# Substitutions in a nanobody against 6-carboxy-5,6,7,8-tetrahydropterin synthase

The target was a bacterial 6-carboxy-5,6,7,8-tetrahydropterin synthase.

Target sequence: MDVTKTYEFSAAHRLHAPGLDDAENLRVFGKCNNPAGHGHNYVLEVTVRGPLSVSGEVLPLAELDRIVNAEVVDRWDHRNLNEDLDEFRGVNPTAEEIARVAWGRIAPGVSAASGDAVLHRVKLRETARNHVEYFGEESS

Starting nanobody, numbered sequentially along the chain: QVQLVESGGGLVRTGGSLRLSCAASGSTSNIYYWKWYRQAPGLQREWIATITSDGETRYASSVEGRFTGSRENEETVYLYLNNLEPEDTAVYYCEVGFKYRGPSYWGQGTQVTVSS

Predicted starting complex, target first:
């Protein structure tokens, strides 16, 4: 059984690769390389998968809300991802990397709060036309 | 790499007690949770206990009041099985998970057999 909840937060970021010089960063990232940054209203979908408990739930939604709000939504909202948050230190906060970081912060809490439920998917919508889905990756 | 070894299983009479242990080795820094599961022949695996790194414990209703989890140190947890019943006969597994990295890890299990 899959259960999905949707969350929203607003954050600013800059796309800049330290291994590229300024001209190459501007060429690769364009307007997103602006040193002042820019913002998005992100939509985050979080899907948990597992069997139904005796209460008929995969995971109590209040527990999922607590985890997602504490680890991502309340922490990142109205923040600059590059400047204000340690989890993005050394990370170019593309939509892909933002989704991976969100997964890493949410998944352990889901596993700790549940018997057999796991985080299944993080979907991050950056614009009306851009989204990323991340299903986790197995450690090698 | 992380390896887990469960131990402490055995044959015990109804009403008896055992202490299971789960010991992790390898890259074990920042373990976030330990979980205990069991699987009887022909049945689905059943979650029975969770121990988090902050010491919080949770139990399945089937074992609450009889089983107690505790953490010995950063790499080892115990599960105390008390007032055992024949229905508790199973292979007992532990799982460890880490905050902010990778998939979880599992042991190979330890057999618990409860005779009447």
């Amino acid at each position: 059984m899959d259960v999905t909840k949707t969350y929203e937060f607003s954050a600013a970021h800059r796309l800049h690769a330290p291994g590229l010089d300024d001209a190459e960063n501007l060429r690769v990232f364009g307007k997103c390389n602006n040193p002042a940054g820019h913002g998005h209203n992100y939509v985050l979908e979080v899907t948990v998968r597992g069997p139904l408990s005796v209460s008929g739930e995969v995971l109590p939604l209040a527990e999922l809300d607590r985890i997602v709000n504490a680890e991502v939504v309340d922490r990142w909202d109205h923040r600059n991802l590059n400047e204000d948050l340690d989890e993005f230190r050394g990370v170019n906060p593309t939509a892909e990397e933002i989704a991976r970081v969100a997964w890493g912060r949410i998944a352990p809490g889901v596993s700790a709060a549940s018997g057999d439920a796991v985080l299944h998917r993080v979907k991050l919508r950056e614009t009306a036309r851009n989204h990323v889905e991340y299903f986790g990756e197995e450690s090698s | 790499q992380v390896q887990l070894v469960e131990s402490g299983g055995g044959l015990v009479r109804t009403g008896g007690s055992l202490r299971l242990s789960c010991a992790a080795s390898g890259s074990t820094s920042n373990i976030y949770y330990w979980k205990w599961y069991r699987q009887a022949p022909g049945l689905q695996r059943e979650w029975i206990a969770t121990i988090t790194s902050d010491g919080e414990t949770r139990y399945a209703s089937s074992v609450e009041g009889r089983f107690t989890g505790s953490r010995e140190n950063e790499e080892t947890v115990y599960l105390y099985l008390n007032n055992l019943e024949p229905e508790d006969t199973a292979v007992y597994y532990c799982e460890v998970g880490f905050k902010y990295r990778g998939p979880s890890y599992w042991g190979q299990g330890t057999q618990v057999t409860v005779s009447s």

All structures and changes in binding described here were computed, and none was measured in the lab.

## Round 1: Y32->V/R58->K/R101->Q/P103->R

Predicted affinity rose with these four substitutions. In CDR1, Y32 had rested against target P108, G109 and A112, and the smaller valine kept only P108. In CDR2, lysine preserved R58's hydrogen bond to the backbone of target A113 but lost its salt bridge to target E63.

The gains were in CDR3, where R101 and P103 had made no steady contact. Q101 formed a backbone-to-backbone hydrogen bond with target G104, R103 hydrogen-bonded to target S140, and the backbone of the unchanged G102 bonded to target W103. Meanwhile, binder K99 lost its salt bridge to target E71, and binder Y100 its hydrogen bonds to E71 and R105. The new loop contacts may have outweighed these losses, though no single substitution could be credited. This became the best design so far.

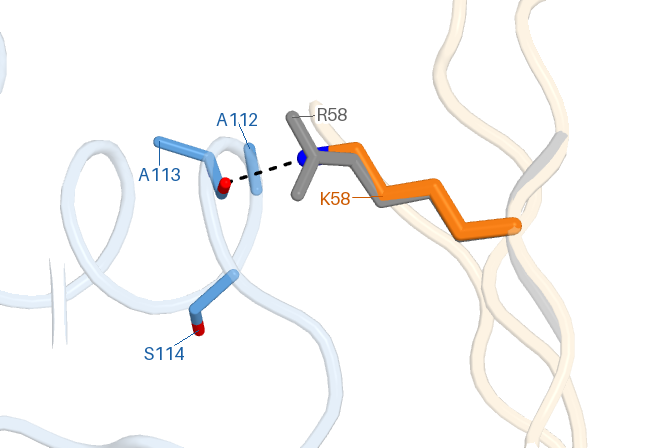
R58->K near target A112, A113 and S114, with the old binder laid onto the new pose, the old side chain gray, the new one orange and target residues blue. Here and below, any dashes link polar atoms that lie close in one sampled model; only those that persist from model to model count as bonds in the text.

## Round 2: K35->A/Y100->R

This pair was strongly disfavored by the calculation and was dropped. In CDR1, K35 had hydrogen-bonded to the backbone of target S111 and G115, while Y100 in CDR3 had lain against target R105. The variant could not be placed reliably on the target. Alanine cannot make lysine's side-chain hydrogen bonds, and arginine at 100 would bring a positive charge beside R105, so either could have been responsible.

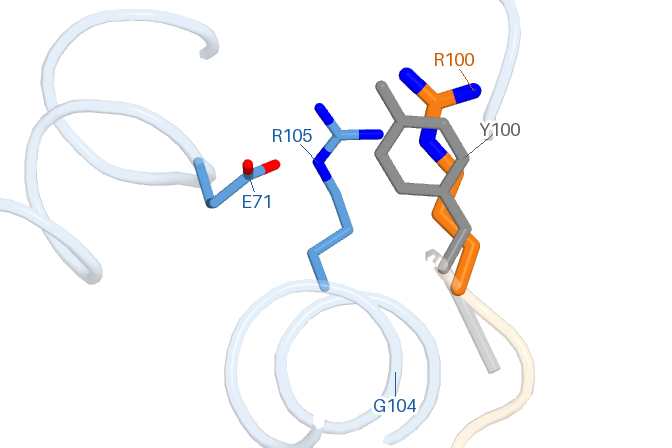
Y100->R near target E71, G104 and R105, with the variant laid onto the earlier design's pose.

## Round 3: Y33->F/T50->V

Predicted affinity stayed about level, and the pair was not kept. Both substitutions removed a hydroxyl. In CDR1, F33 still lay against target S111 and A112 but lost tyrosine's contact with P108. In CDR2, T50 had brushed target A112, S114 and G115, and valine touched S111 and A112 just as lightly. Neither hydroxyl appeared essential here.

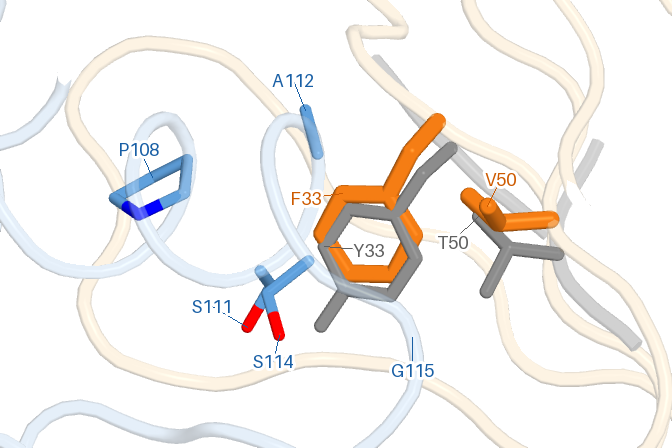
Y33->F/T50->V with target P108, S111, A112, S114 and G115.

## Round 4: T52->D/Y105->G

The modelled interface deteriorated sharply, and both substitutions were discarded. T52 in CDR2 had only grazed target A112, and Y105 in CDR3 had no steady target contact, so the old contacts explained little. No trustworthy arrangement emerged for the variant. A charge beside alanine's methyl group, or a loop loosened by glycine, might have been the cause.

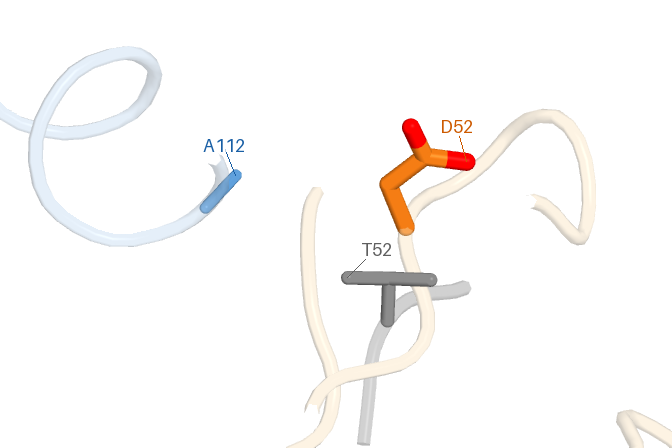
T52->D beside target A112.

## Round 5: F98->M/Y100->K/Q101->Y/G102->W

Rewriting this stretch of CDR3 was computed to be highly unfavorable, and it was not retained. F98 had skimmed target P108, Y100 had leaned on R105, and Q101 and G102 had made backbone hydrogen bonds with target G104 and W103. The variant's placement was too uncertain to read. Glycine allows close approaches and backbone angles that tryptophan does not, which offered one possible reason. Lysine near target R105 offered another.

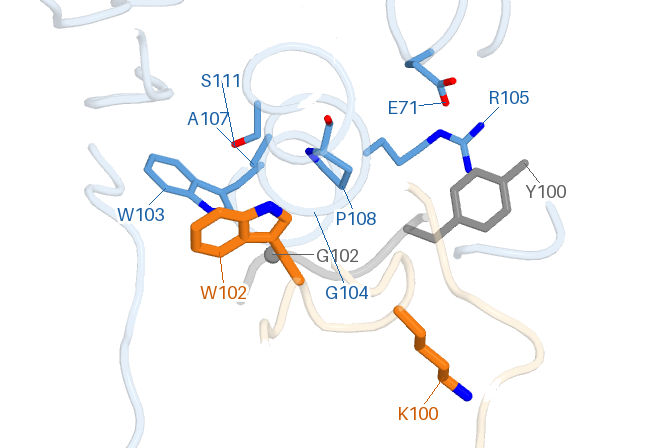
G102->W/Y100->K with target E71, W103, G104, R105, A107, P108 and S111.

## Round 6: Q101->N

Predicted affinity fell with this shortening by one methylene, so glutamine stayed. The backbone hydrogen bond to target G104 disappeared, leaving N101 in faint contact with G104 and P108. Binder R103 also traded its hydrogen bond to target S140 for a salt bridge with E137. The side chain at 101 probably influenced how the loop sat, which would explain its effect on a bond made by the backbone.

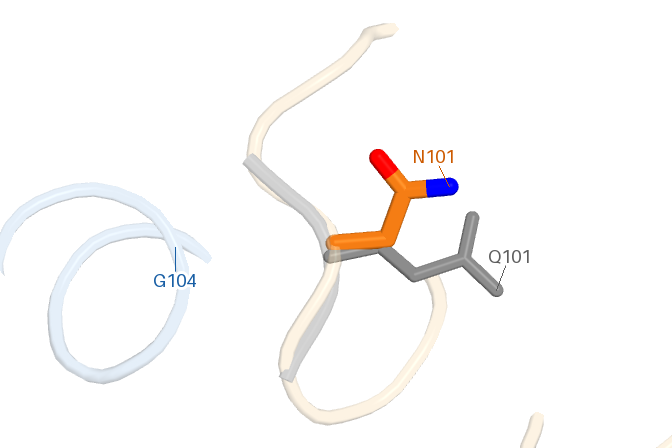
Q101->N beside target G104.

## Round 7: K35->H

This single substitution was predicted to destabilize the complex severely and was rejected. The model gave no dependable binding geometry. K35 had reached the backbone of target S111 and G115, where a helix gives way to a loop. Carbonyls at a helix end suit a positively charged hydrogen-bond donor, and histidine is shorter and usually neutral. A need for lysine's reach and charge would also fit the result with alanine in round 2.

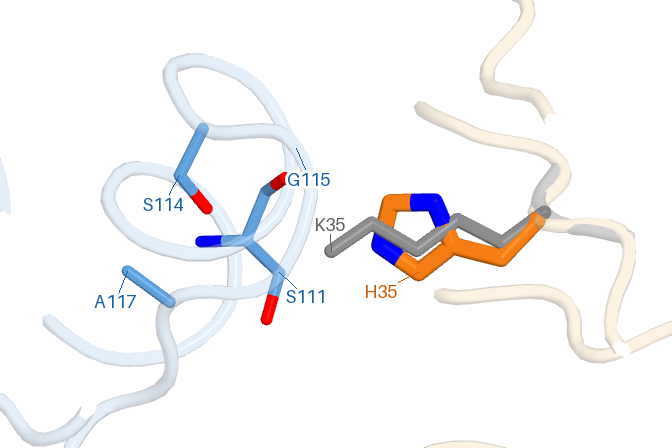
K35->H near target S111, S114, G115 and A117, with the variant laid onto the earlier design's pose.

## Round 8: R103->Y

The calculation was essentially indifferent to this CDR3 substitution, and arginine remained. Its hydrogen bond to target S140 gave way to glancing contacts between tyrosine and S139 and S140. That bond, at the very end of the target sequence, therefore seemed dispensable.

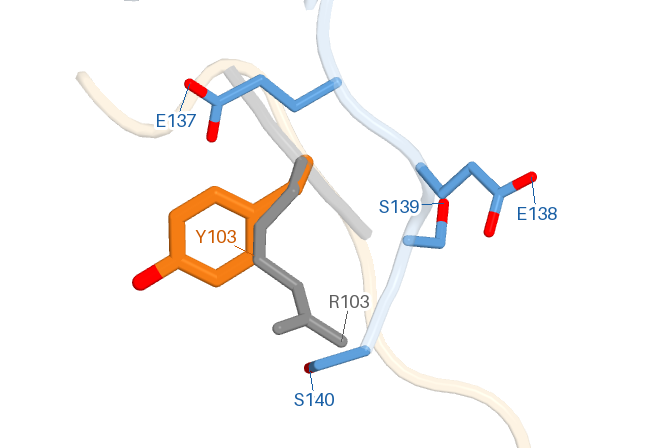
R103->Y with target E137, E138, S139 and S140.

## Round 9: T50->I/S104->P

Predicted affinity hardly moved, and the best design so far was unchanged. Isoleucine sat more snugly against target A112 and S114 than threonine had, and the binder's framework residue W47 gained a hydrogen bond to target D116. In CDR3, proline lost the faint contact that S104 had made with target S139. The added contacts brought no net benefit in this combination.

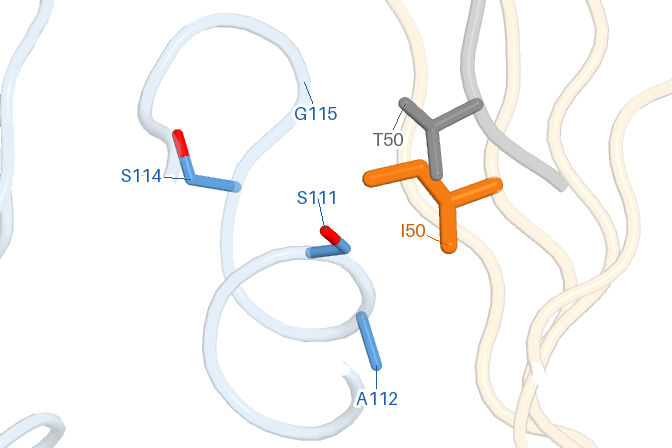
T50->I with target S111, A112, S114 and G115.

## Round 10: R103->E/S104->A

A steep fall in predicted affinity ruled out this pair. R103 had bonded to target S140 and S104 had brushed S139, while the variant found no convincing placement. Losing those contacts was an unlikely explanation, since each had been given up harmlessly in round 8 or 9. Repulsion between the new glutamate and target E137 and E138 was more plausible, although alanine was not tested alone.

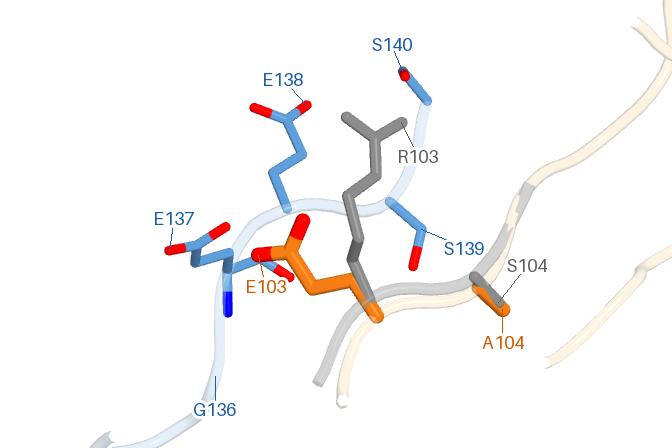
R103->E/S104->A near target G136 to S140, with the variant laid onto the earlier design's pose.

## Round 11: Y33->L/K58->R/G102->T/Y105->N

The calculation strongly disfavored this set, which was abandoned without a reliable model of its contacts. Leucine removed the ring that had covered target P108, S111 and A112. Threonine put a branched side chain at 102, where glycine's backbone had bonded to target W103. These seemed the likelier causes, because arginine at 58 had already bonded to target A113 in the starting design and binder Y105 had no steady contact.

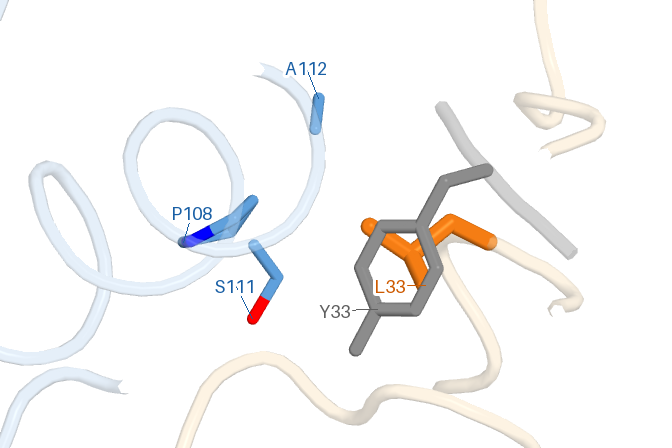
Y33->L with target P108, S111 and A112.

## Round 12: V32->N/K58->H/Y100->F/S104->P

These substitutions were computed to be very unfavorable and went no further. The variant's position on the target remained unresolved. Asparagine made the contact with target P108 polar, histidine may have been too short to reach the backbone of target A113, and phenylalanine left no hydroxyl near target E71 and R105. Proline at 104 had been tolerated in round 9, which pointed toward the other three.

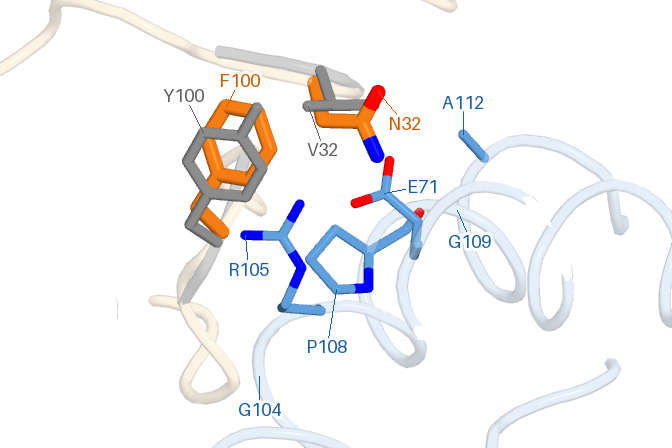
Y100->F/V32->N near target E71, G104, R105, P108, G109 and A112, with the variant laid onto the earlier design's pose.

## Round 13: V32->Y/K58->N/Q101->G/R103->P

Again the modelled interface deteriorated greatly, with no credible pose, and the set was dropped. Y32 and P103 restored starting residues in place of those touching target P108 and S140. Asparagine shortened the side chain that had reached target A113, and glycine may have loosened the backbone that bonded to target G104. Their effects could not be separated.

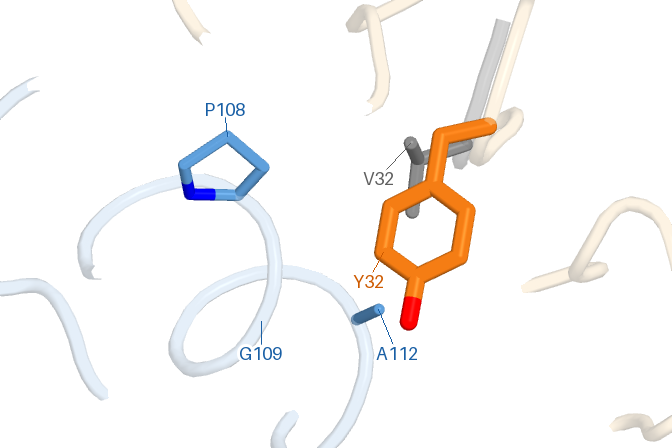
V32->Y with target P108, G109 and A112.

## Round 14: V32->I/Y33->H/F98->L/Q101->N

This combination was predicted to destabilize the complex heavily and was set aside, its contacts uncertain. V32, Y33 and F98 had all touched target P108, so its surroundings changed together, and histidine brought a smaller, more polar ring to a largely nonpolar patch. Q101->N had already been unfavorable alone, but the larger drop suggested that the others contributed.

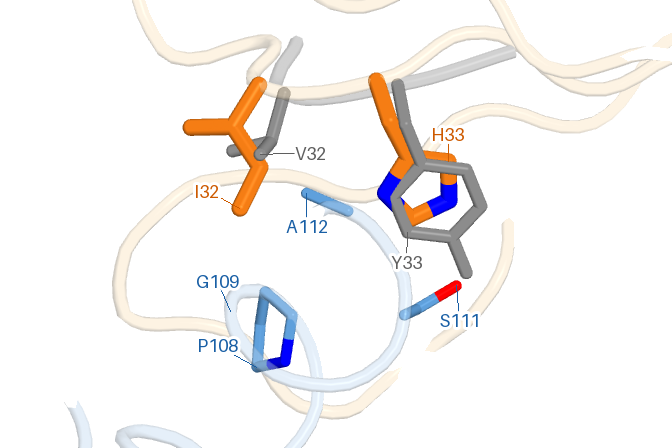
Y33->H/V32->I with target P108, G109, S111 and A112.

## Round 15: F98->I/R103->H

The modelled interface improved, and this pair was carried into the best design so far. I98 grazed target P108, much as phenylalanine had. H103 gave up the hydrogen bond to target S140 and lay loosely by E137 and E138. Such light contacts did not explain the gain or show which substitution produced it.

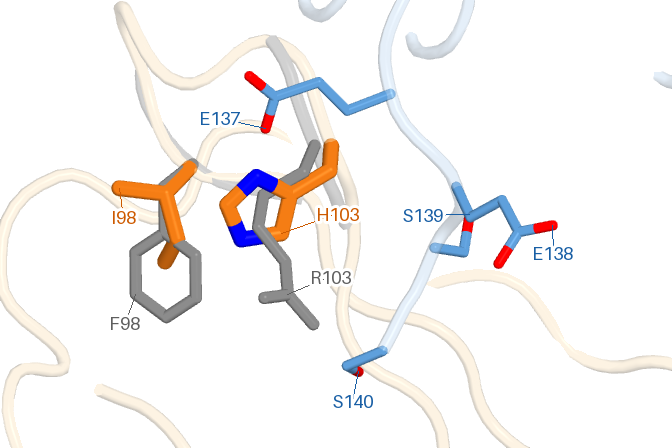
R103->H/F98->I with target E137, E138, S139 and S140.

## Round 16: Y100->H

Added to that design, histidine raised predicted affinity further and was kept. Like tyrosine, H100 lay against target R105, but it also hydrogen-bonded to target E71. Its ring probably suited both neighbors, offering a flat face to the arginine and an NH to the glutamate. Arginine, lysine and phenylalanine each lack part of that combination, though they had been tried only alongside other substitutions.

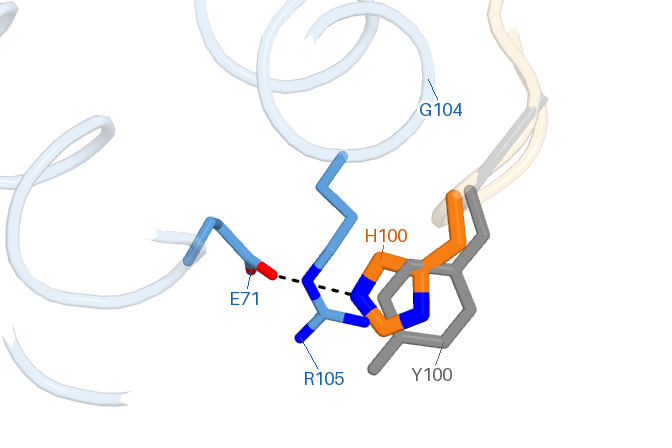
Y100->H with target E71, G104 and R105.

## The final design

The best design overall carried Y32->V/R58->K/F98->I/Y100->H/R101->Q/P103->H. Its predicted affinity was far above that of the starting nanobody, and its modelled interface was moderately confident.

Final sequence: QVQLVESGGGLVRTGGSLRLSCAASGSTSNIVYWKWYRQAPGLQREWIATITSDGETKYASSVEGRFTGSRENEETVYLYLNNLEPEDTAVYYCEVGIKHQGHSYWGQGTQVTVSS

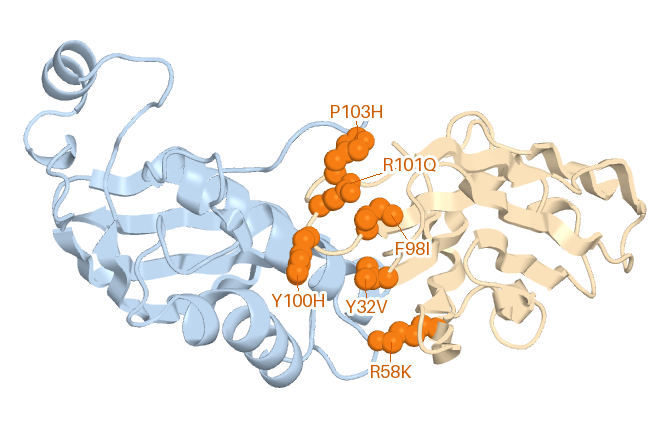
The final complex, with the target pale blue, the binder pale orange and side chains that differ from the start as orange spheres.

## What this target wants from a binder

The predictions favored a binder that followed the target helix from W103 to A113 and bonded to its backbone and the following loop. Lysine at binder position 35 served target S111 and G115, and a long, positive side chain at 58 reached A113. An aromatic ring at 33, tyrosine or phenylalanine, covered target S111 and A112. Binder W47, T50 and T52 completed this surface, with position 50 tolerating valine or isoleucine.

In CDR3, the calculations favored histidine at 100 between target E71 and R105, followed by glutamine and glycine making backbone bonds to target G104 and W103. Position 103 accepted arginine, tyrosine or histidine.

The clearest predicted penalties came from histidine at 35 and asparagine at 101. On weaker evidence from combined substitutions, the predictions also argued against a negative charge at 103, a positive charge at 100, bulk at 102 and shorter side chains at 58.